# Single-residue variants of a nanobody against a DUF2188 domain-containing protein

The starting design was a 123-residue nanobody (VHH), modeled against a largely helical face of a DUF2188 domain-containing protein from Actinomycetes.

Target sequence: MADNAWYWTFEDASGTPVEVSADFAGSTFVDQAEAEAWVGEVFADLAAEGVDSVTLFEGDRKVYGPMSLHA

Starting design: QVQLQESGGGLVQAGGSLRLSCTTSGRTASDLHLSWFRQAPGEEREFVGAIAAGSDMTVYADSVKGRFTISRDNAKNTFYLQMNSLKTEDTAVYYCAAFDRSSDPRRRGPKYWGQGTQVTVSS

Co-folded model of the target and the binder:
Amino acid sequence: MADNAWYWTFEDASGTPVEVSADFAGSTFVDQAEAEAWVGEVFADLAAEGVDSVTLFEGDRKVYGPMSLHA
Amino acid sequence: QVQLQESGGGLVQAGGSLRLSCTTSGRTASDLHLSWFRQAPGEEREFVGAIAAGSDMTVYADSVKGRFTISRDNAKNTFYLQMNSLKTEDTAVYYCAAFDRSSDPRRRGPKYWGQGTQVTVSS
């Protein structure tokens, strides 16, 4: 099975990394669907901490992003 | 325990519109984070978008942004996916998935899934 972790990076409106609270920092996922379900759960809380967009990675590979948290 | 049921799928011509519904039971729609996913045959499941609990805040995958809209009707305990300007590549089984807010932060994923509803977009 693939062992690469899926995770998000968090950016502010300028594209600069945002340091999020420990509840969200360092979260990793076993596959893309779990990572996406997680962001669907927490994106409003992330936005409240100053996150404007998220970028999805699998290990070293950028899967997609930045994906804006603002419709 | 939460149960989800999708409806509204069907056959539609490219350029057309379709509205999917996801009705919840066991918990009010306003207390649920709800995501839409889709899966075409032979493909991995793809994120479509989400709506946050307690707000109207939404997020969309780039492939559907501007064409799809997620909303919630709290009185009916129902979420909607309004799909406009449909393309043949939107053909898939569409799933709603809901999340327990107290999920373990390290192992997250949808706790509740619907059965899926087929959307077929013909040219």
């Amino acid at each position: 099975m693939a062992d690469n972790a899926w995770y998000w990076t968090f950016e502010d409106a300028s594209g600069t990394p945002v340091e999020v609270s420990a509840d969200f920092a360092g979260s990793t996922f076993v596959d893309q669907a779990e990572a996406e379900a997680w962001v669907g759960e927490v994106f409003a809380d992330l936005a409240a901490e100053g996150v404007d967009s998220v970028t999805l990675f699998e290990g070293d590979r950028k899967v997609y992003g930045p994906m804006s948290l603002h419709a | 325990q939460v149960q989800l049921q999708e409806s509204g799928g069907g056959l539609v011509q490219a350029g057309g519109s379709l509205r999917l519904s996801c009705t919840t039971s066991g918990r009010t729609a306003s207390d649920l984070h709800l995501s839409w996913f889709r899966q075409a045959p032979g493909e991995e499941r793809e994120f479509v978008g989400a709506i946050a609990a307690g707000s109207d805040m939404t997020v969309y995958a780039d492939s559907v942004k501007g064409r799809f809209t997620i909303s919630r009707d709290n009185a009916k305990n129902t979420f909607y996916l309004q799909m406009n300007s449909l393309k043949t590549e939107d053909t898939a089984v569409y799933y709603c998935a809901a999340f327990d807010r107290s999920s373990d932060p390290r192992r997250r994923g949808p706790k509740y899934w619907g059965q899926g509803t087929q959307v077929t977009v013909s040219s």

Numbering is sequential along each chain and follows no antibody scheme. The binder's framework residues F37 and F47 lay against target E36, and also reached target A37 and M67, respectively. In CDR1, H33 met target E41. The CDR2 residues A50, A52, M57 and V59 covered the surface around target G40 and F43, while F99 and P110 of CDR3 gathered around target A37.

All structures and outcomes were computed, and none was confirmed by experiment. Each trial applied one edit to the template, meaning the best design up to that point, and was compared with it.

Trial 1. When A52F was modeled, the complex with the target was destabilized. In the template, the methyl group of this CDR2 alanine rested on target F43. The variant could not be placed reliably, so crowding by the much larger ring was only a plausible explanation. Alanine was kept.

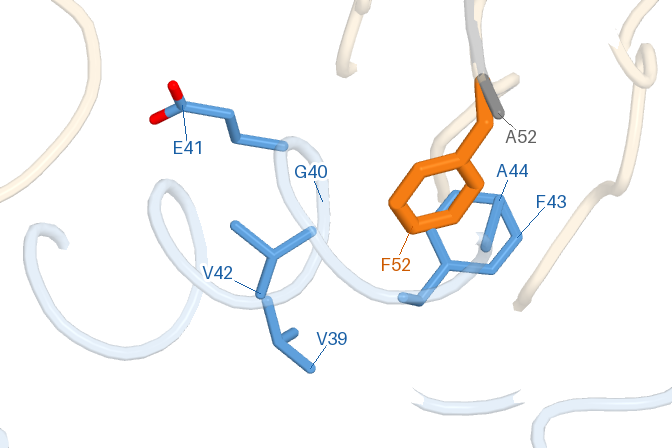
A52F laid onto the earlier design's pose near target G40, E41 and F43, with the old side chain gray, the new one orange and target residues blue. Throughout, dashed lines are the polar contacts of just the one model drawn; the discussion ignores those that don't recur across predictions.

Trial 2. In silico, H33S raised affinity for the target. The CDR1 histidine had leaned on target E41 and hydrogen-bonded to its backbone, whereas serine only grazed target G40 and E41. A gain despite the lost bond suggested that room beside the helix was worth more than the ring's contacts. H33S entered the template.

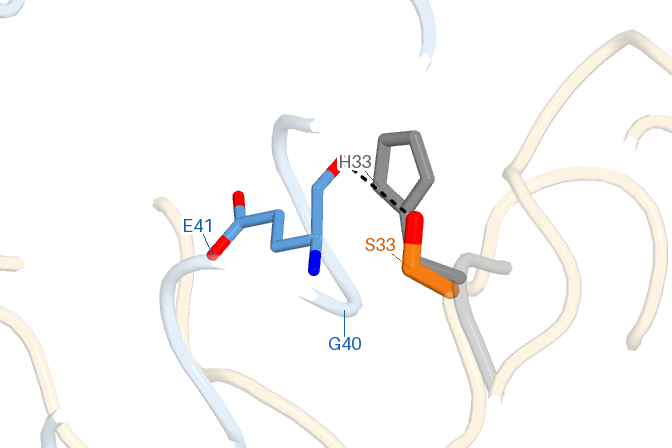
H33S beside target G40 and E41.

Trial 3. The edit A52P was made to the binder, and the predicted outcome for binding was a decline. Proline lay against target F43 just as alanine had, so the contacts did not explain the result. Its ring restricts the backbone, which may have suited CDR2 poorly in this template. The edit was set aside.

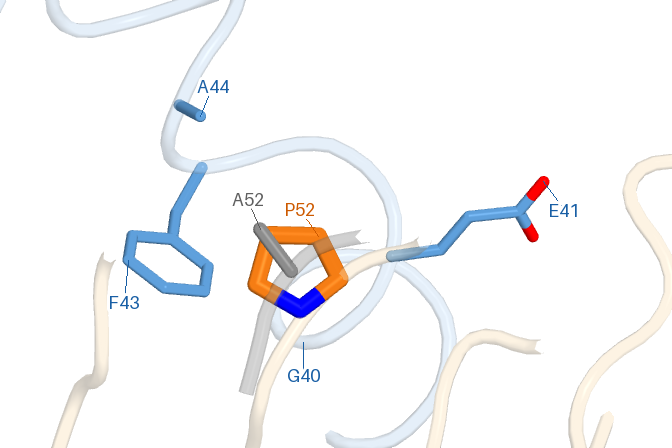
A52P with target G40, E41, F43 and A44.

Trial 4. With F99D, the modeled hold of the binder on the target loosened. The CDR3 phenylalanine had covered target A37 and E41. Aspartate kept only the contact with E41 and brought a negative charge close to that glutamate. Repulsion and lost nonpolar surface probably both contributed, and F99 was retained.

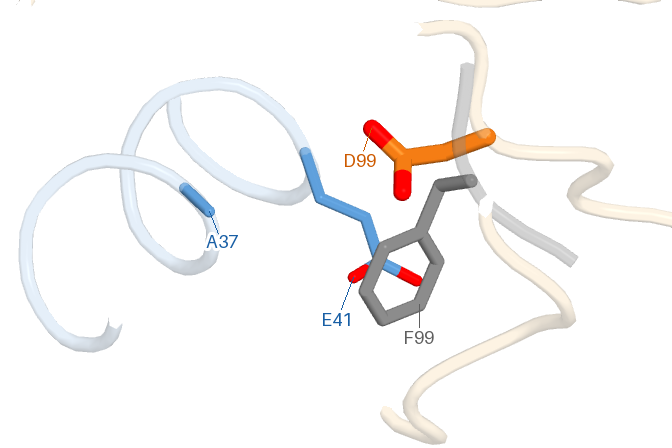
F99D near target A37 and E41, with the old binder laid onto the new pose.

Trial 5. For P110Y, the prediction was essentially no change in binding. Neither proline nor tyrosine at this CDR3 position made a persistent contact with the target, so the added ring apparently had nothing to rest on. A salt bridge appeared between binder K111 and target E34 without a net benefit, and the template stayed as it was.

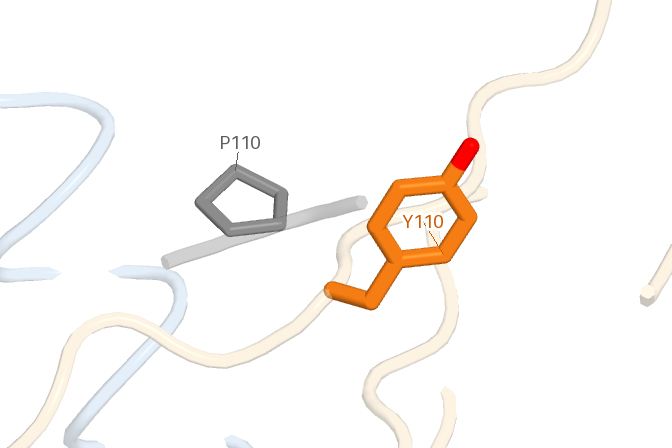
P110Y, with the old binder laid onto the new pose and no target residue near enough to draw.

Trial 6. The S33K variant was predicted to bind far less strongly. Serine had lightly brushed target G40 and E41, and the lysine variant had no dependable placement on the target. Although a positive charge might seem a good match for the glutamate, the long side chain probably lacked room this close to the helix. Serine was kept.

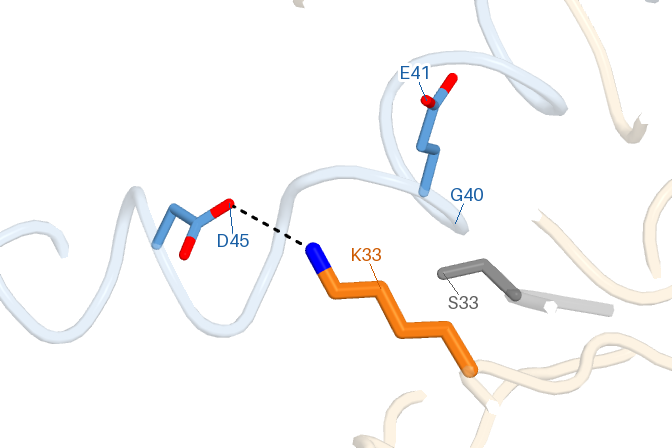
S33K with target G40, E41 and D45.

Trial 7. When V59Y was modeled, the complex became less stable. The CDR2 valine had sat against target F43 and L69, while tyrosine reached target V39, F43 and M67 and hydrogen-bonded to target Y64. Among other shifts, binder F37 lost target E36, binder F47 moved from target M67 to G40, and binder E44 approached the like-charged target D31. The larger ring may have won its contacts at the expense of the framework's fit, and V59 remained.

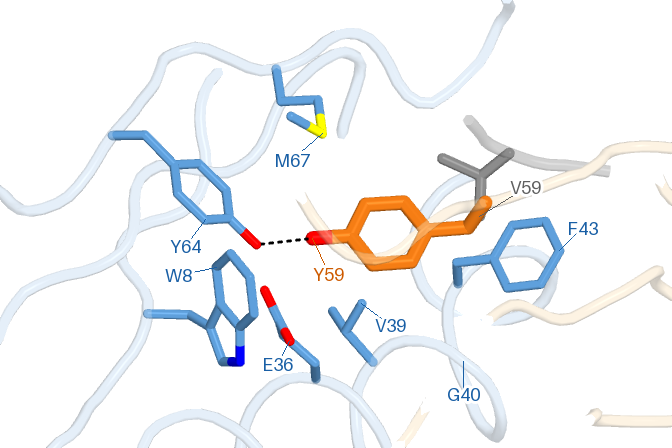
V59Y among target V39, F43, Y64 and M67.

Trial 8. In silico, A52T lowered affinity for the target sharply. Threonine preserved alanine's contact with target F43 and added one with target A44, so no lost contact accounted for the drop. A branched side chain bearing a hydroxyl may have fitted this nonpolar patch badly. The template was unchanged.

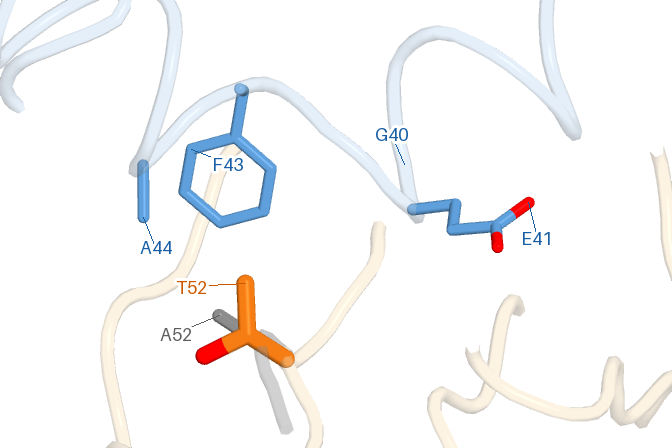
A52T with target G40, E41, F43 and A44.

Trial 9. The edit K111L was made in CDR3, and the predicted outcome for binding was an improvement. Lysine had no lasting contact with the target in the template, whereas leucine settled against target A37. An exposed alanine on a helix offers a small nonpolar surface, which leucine was presumably better suited to cover than a flexible, charged side chain. K111L was carried forward.

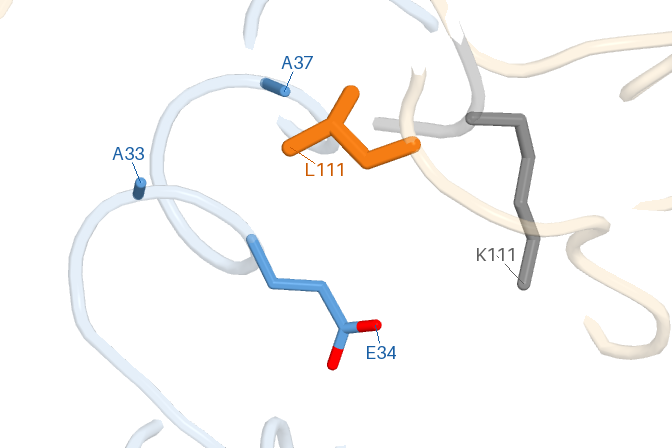
K111L beside target A33, E34 and A37.

Trial 10. With S102G, the computed hold on the target was about the same. The CDR3 serine had only skimmed target E41, and glycine made no consistent contact. Binder R101 gained a salt bridge to target E41, but exposed ion pairs often add little because water competes for both charges. The edit was not adopted.

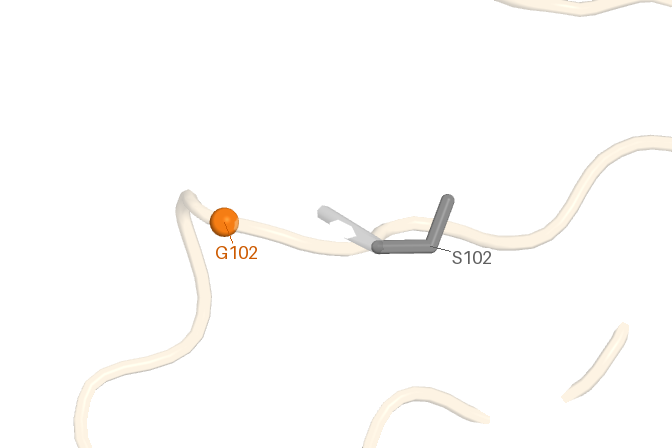
S102G, with the old binder laid onto the new pose and no target residue near enough to draw.

Trial 11. For A52P, now on the template carrying L111, the prediction was better binding. Proline kept alanine's contact with target F43 and also met target E41. Binder S35 gained target A37, binder L111 reached target A33, and binder R101 formed a salt bridge with target E41, while binder P105 and R108 left target F24 and W38, respectively. Only K111L distinguished this trial from trial 3, so the value of proline depended on that edit, perhaps because the two together seated the binder differently. A52P joined the template.

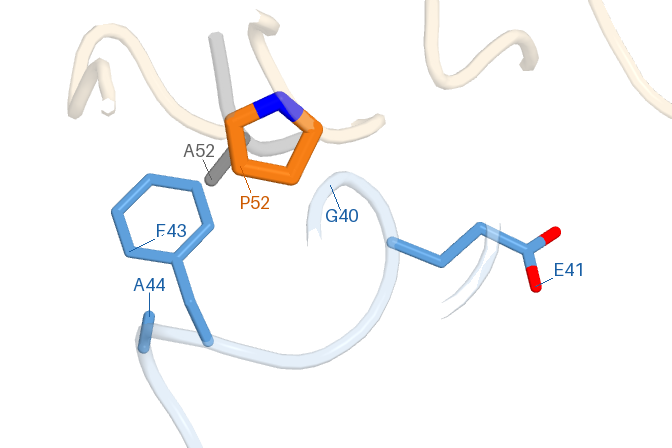
A52P with target G40, E41, F43 and A44.

Trial 12. The S33M variant was expected to bind much less strongly. Serine by now rested on target E41, and methionine extended across target A37, G40 and E41. New hydrogen bonds linked the backbone of binder A53 to target E41 and binder K65 to the backbone of target S68. However, binder F99 lost target E34 and A37, and binder S35 also lost target A37, suggesting that methionine displaced its neighbors from the helix. S33 stayed.

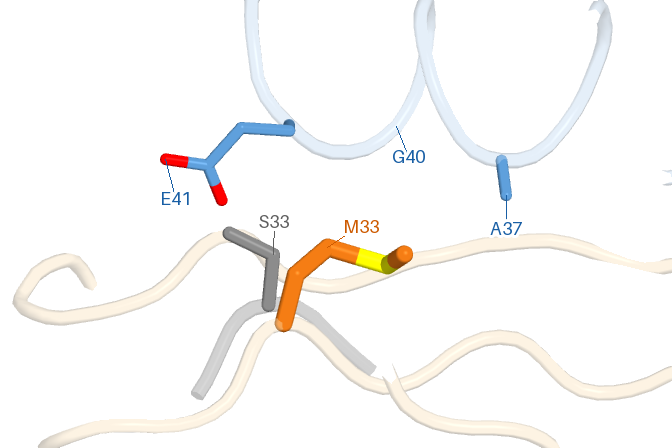
S33M with target A37, G40 and E41.

Trial 13. When F99V was modeled, the complex was destabilized. Phenylalanine had spanned target E34, A37, W38 and E41, but valine made only glancing contact with A37 and E41, and binder S35 came away from target A37. Nonpolar character alone seemed insufficient without the reach of the ring. F99 was kept.

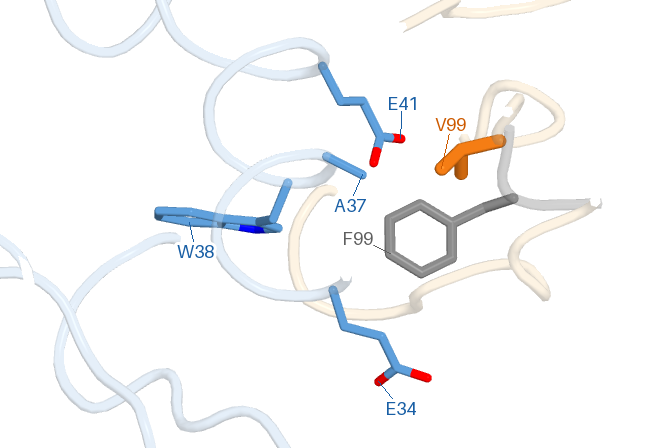
F99V facing target E34, A37, W38 and E41.

Trial 14. In silico, F99W greatly lowered affinity for the target. Tryptophan remained on target A37 and W38 but gave up target E34 and E41. Binder S35 again lost target A37, and binder R106 picked up target D23. The larger ring system probably could not lie along the helix as phenylalanine did, and the edit was dropped.

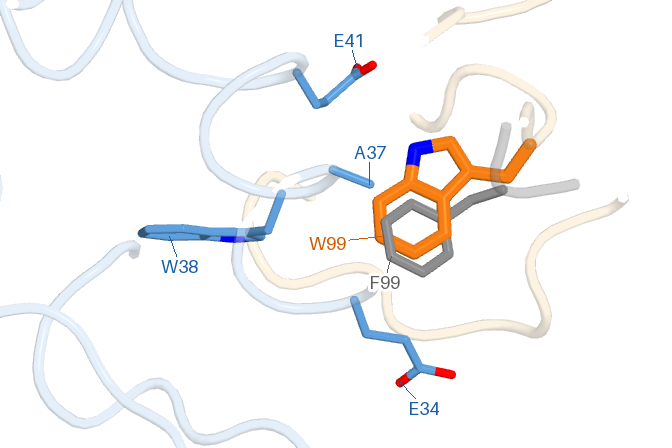
F99W facing target E34, A37, W38 and E41.

Trial 15. The edit R108S was made in CDR3, and the predicted outcome for binding was a decline. Arginine had hydrogen-bonded to the backbone of target T28, in a loop preceding the helix. Serine lay against target F29 instead, and binder R106 met target D23. The short side chain apparently could not replace the link to the loop backbone, so R108 was retained.

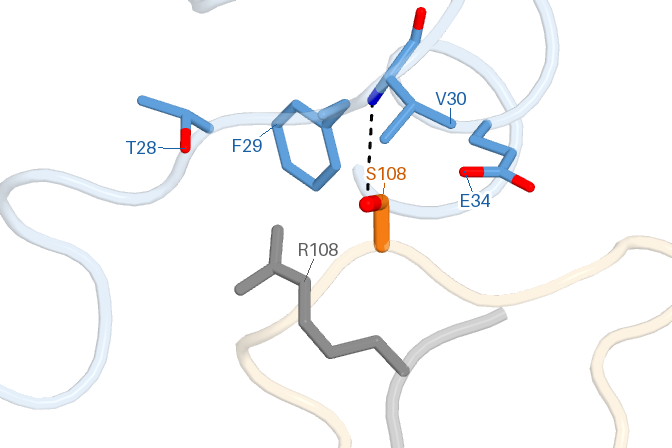
R108S near target T28, F29, V30 and E34, with the old binder laid onto the new pose.

Trial 16. With S33A, the predicted hold on the target was essentially unchanged. Alanine touched target E41 as serine had, while binder R101 gained packing against that glutamate and binder P52 lost it. This implied that small size mattered more at position 33 than the hydroxyl. The template kept serine.

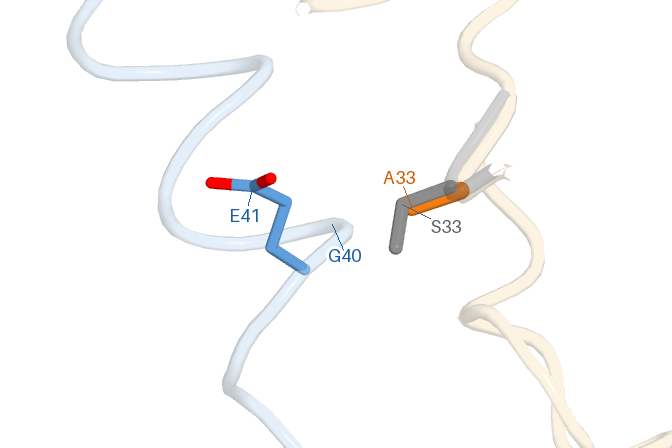
S33A beside target G40 and E41.

Trial 17. For F99H, the prediction was far worse binding. Histidine exchanged phenylalanine's broad contact with target E34, A37, W38 and E41 for a hydrogen bond to E41, and binder S35 lost target A37. The polar bond appeared to be a poor substitute for covering the helix with a nonpolar ring. F99 remained.

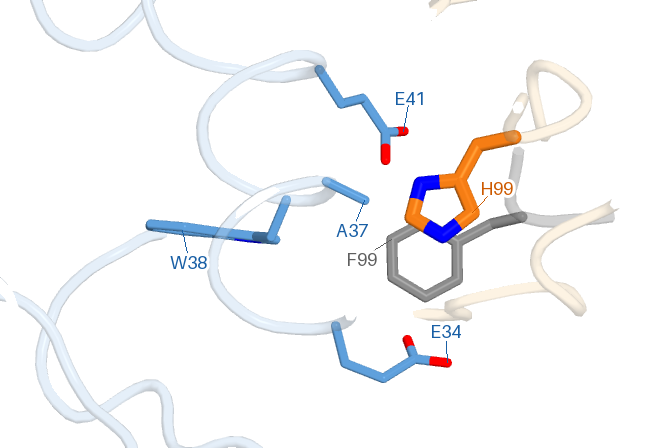
F99H facing target E34, A37, W38 and E41.

Trial 18. The L111I variant was predicted to bind far less strongly. Leucine had covered target A33, E34 and A37, and isoleucine no longer reached A33. Binder S35, P52 and F99 lost target A37, E41 and E34, respectively, although binder M57, V59 and R101 gained contacts. Because the two side chains are isomers, branching nearer the backbone was the likely cause of the altered fit. L111 was kept.

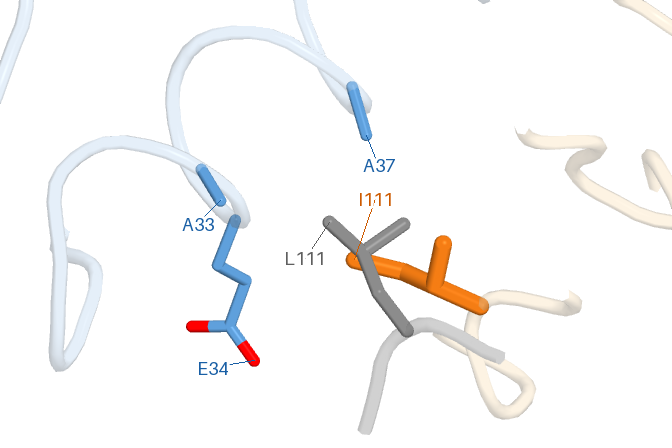
L111I beside target A33, E34 and A37.

The best design overall was the template from trial 11, which carried H33S, A52P and K111L and was predicted to bind far better than the starting design.

Final design: QVQLQESGGGLVQAGGSLRLSCTTSGRTASDLSLSWFRQAPGEEREFVGAIPAGSDMTVYADSVKGRFTISRDNAKNTFYLQMNSLKTEDTAVYYCAAFDRSSDPRRRGPLYWGQGTQVTVSS

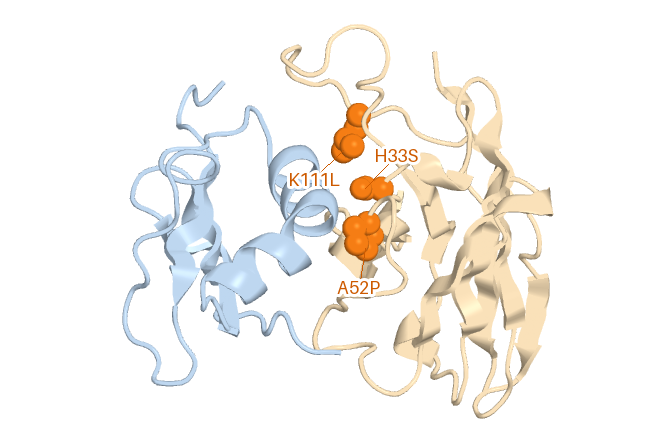
The whole final complex, with the target pale blue, the binder pale orange and the side chains changed by H33S, A52P and K111L as orange spheres.

The predictions favored a binder that fitted closely along the target's helical face from A33 to A44. In the confidently modeled final complex, binder F99 and L111 shared the surface around target A37, supported by binder S35, F37 and W113. Position 99 favored phenylalanine over smaller, larger, polar and acidic replacements, and position 111 favored leucine over both lysine and isoleucine. Binder position 33 called for a small side chain, serine or alanine, rather than histidine, lysine or methionine.

Around target F43, the predictions favored valine over tyrosine at binder position 59. At position 52 they favored alanine over phenylalanine or threonine, and proline over alanine only when L111 was present. At the edge of the site, binder R108, which reached the backbone of target T28, was preferred to serine. The changes to avoid were added bulk against the helix, an acidic side chain beside target E41, and hydrogen bonds gained at the cost of existing packing. New salt bridges to the target's glutamates did not by themselves signal better predicted binding.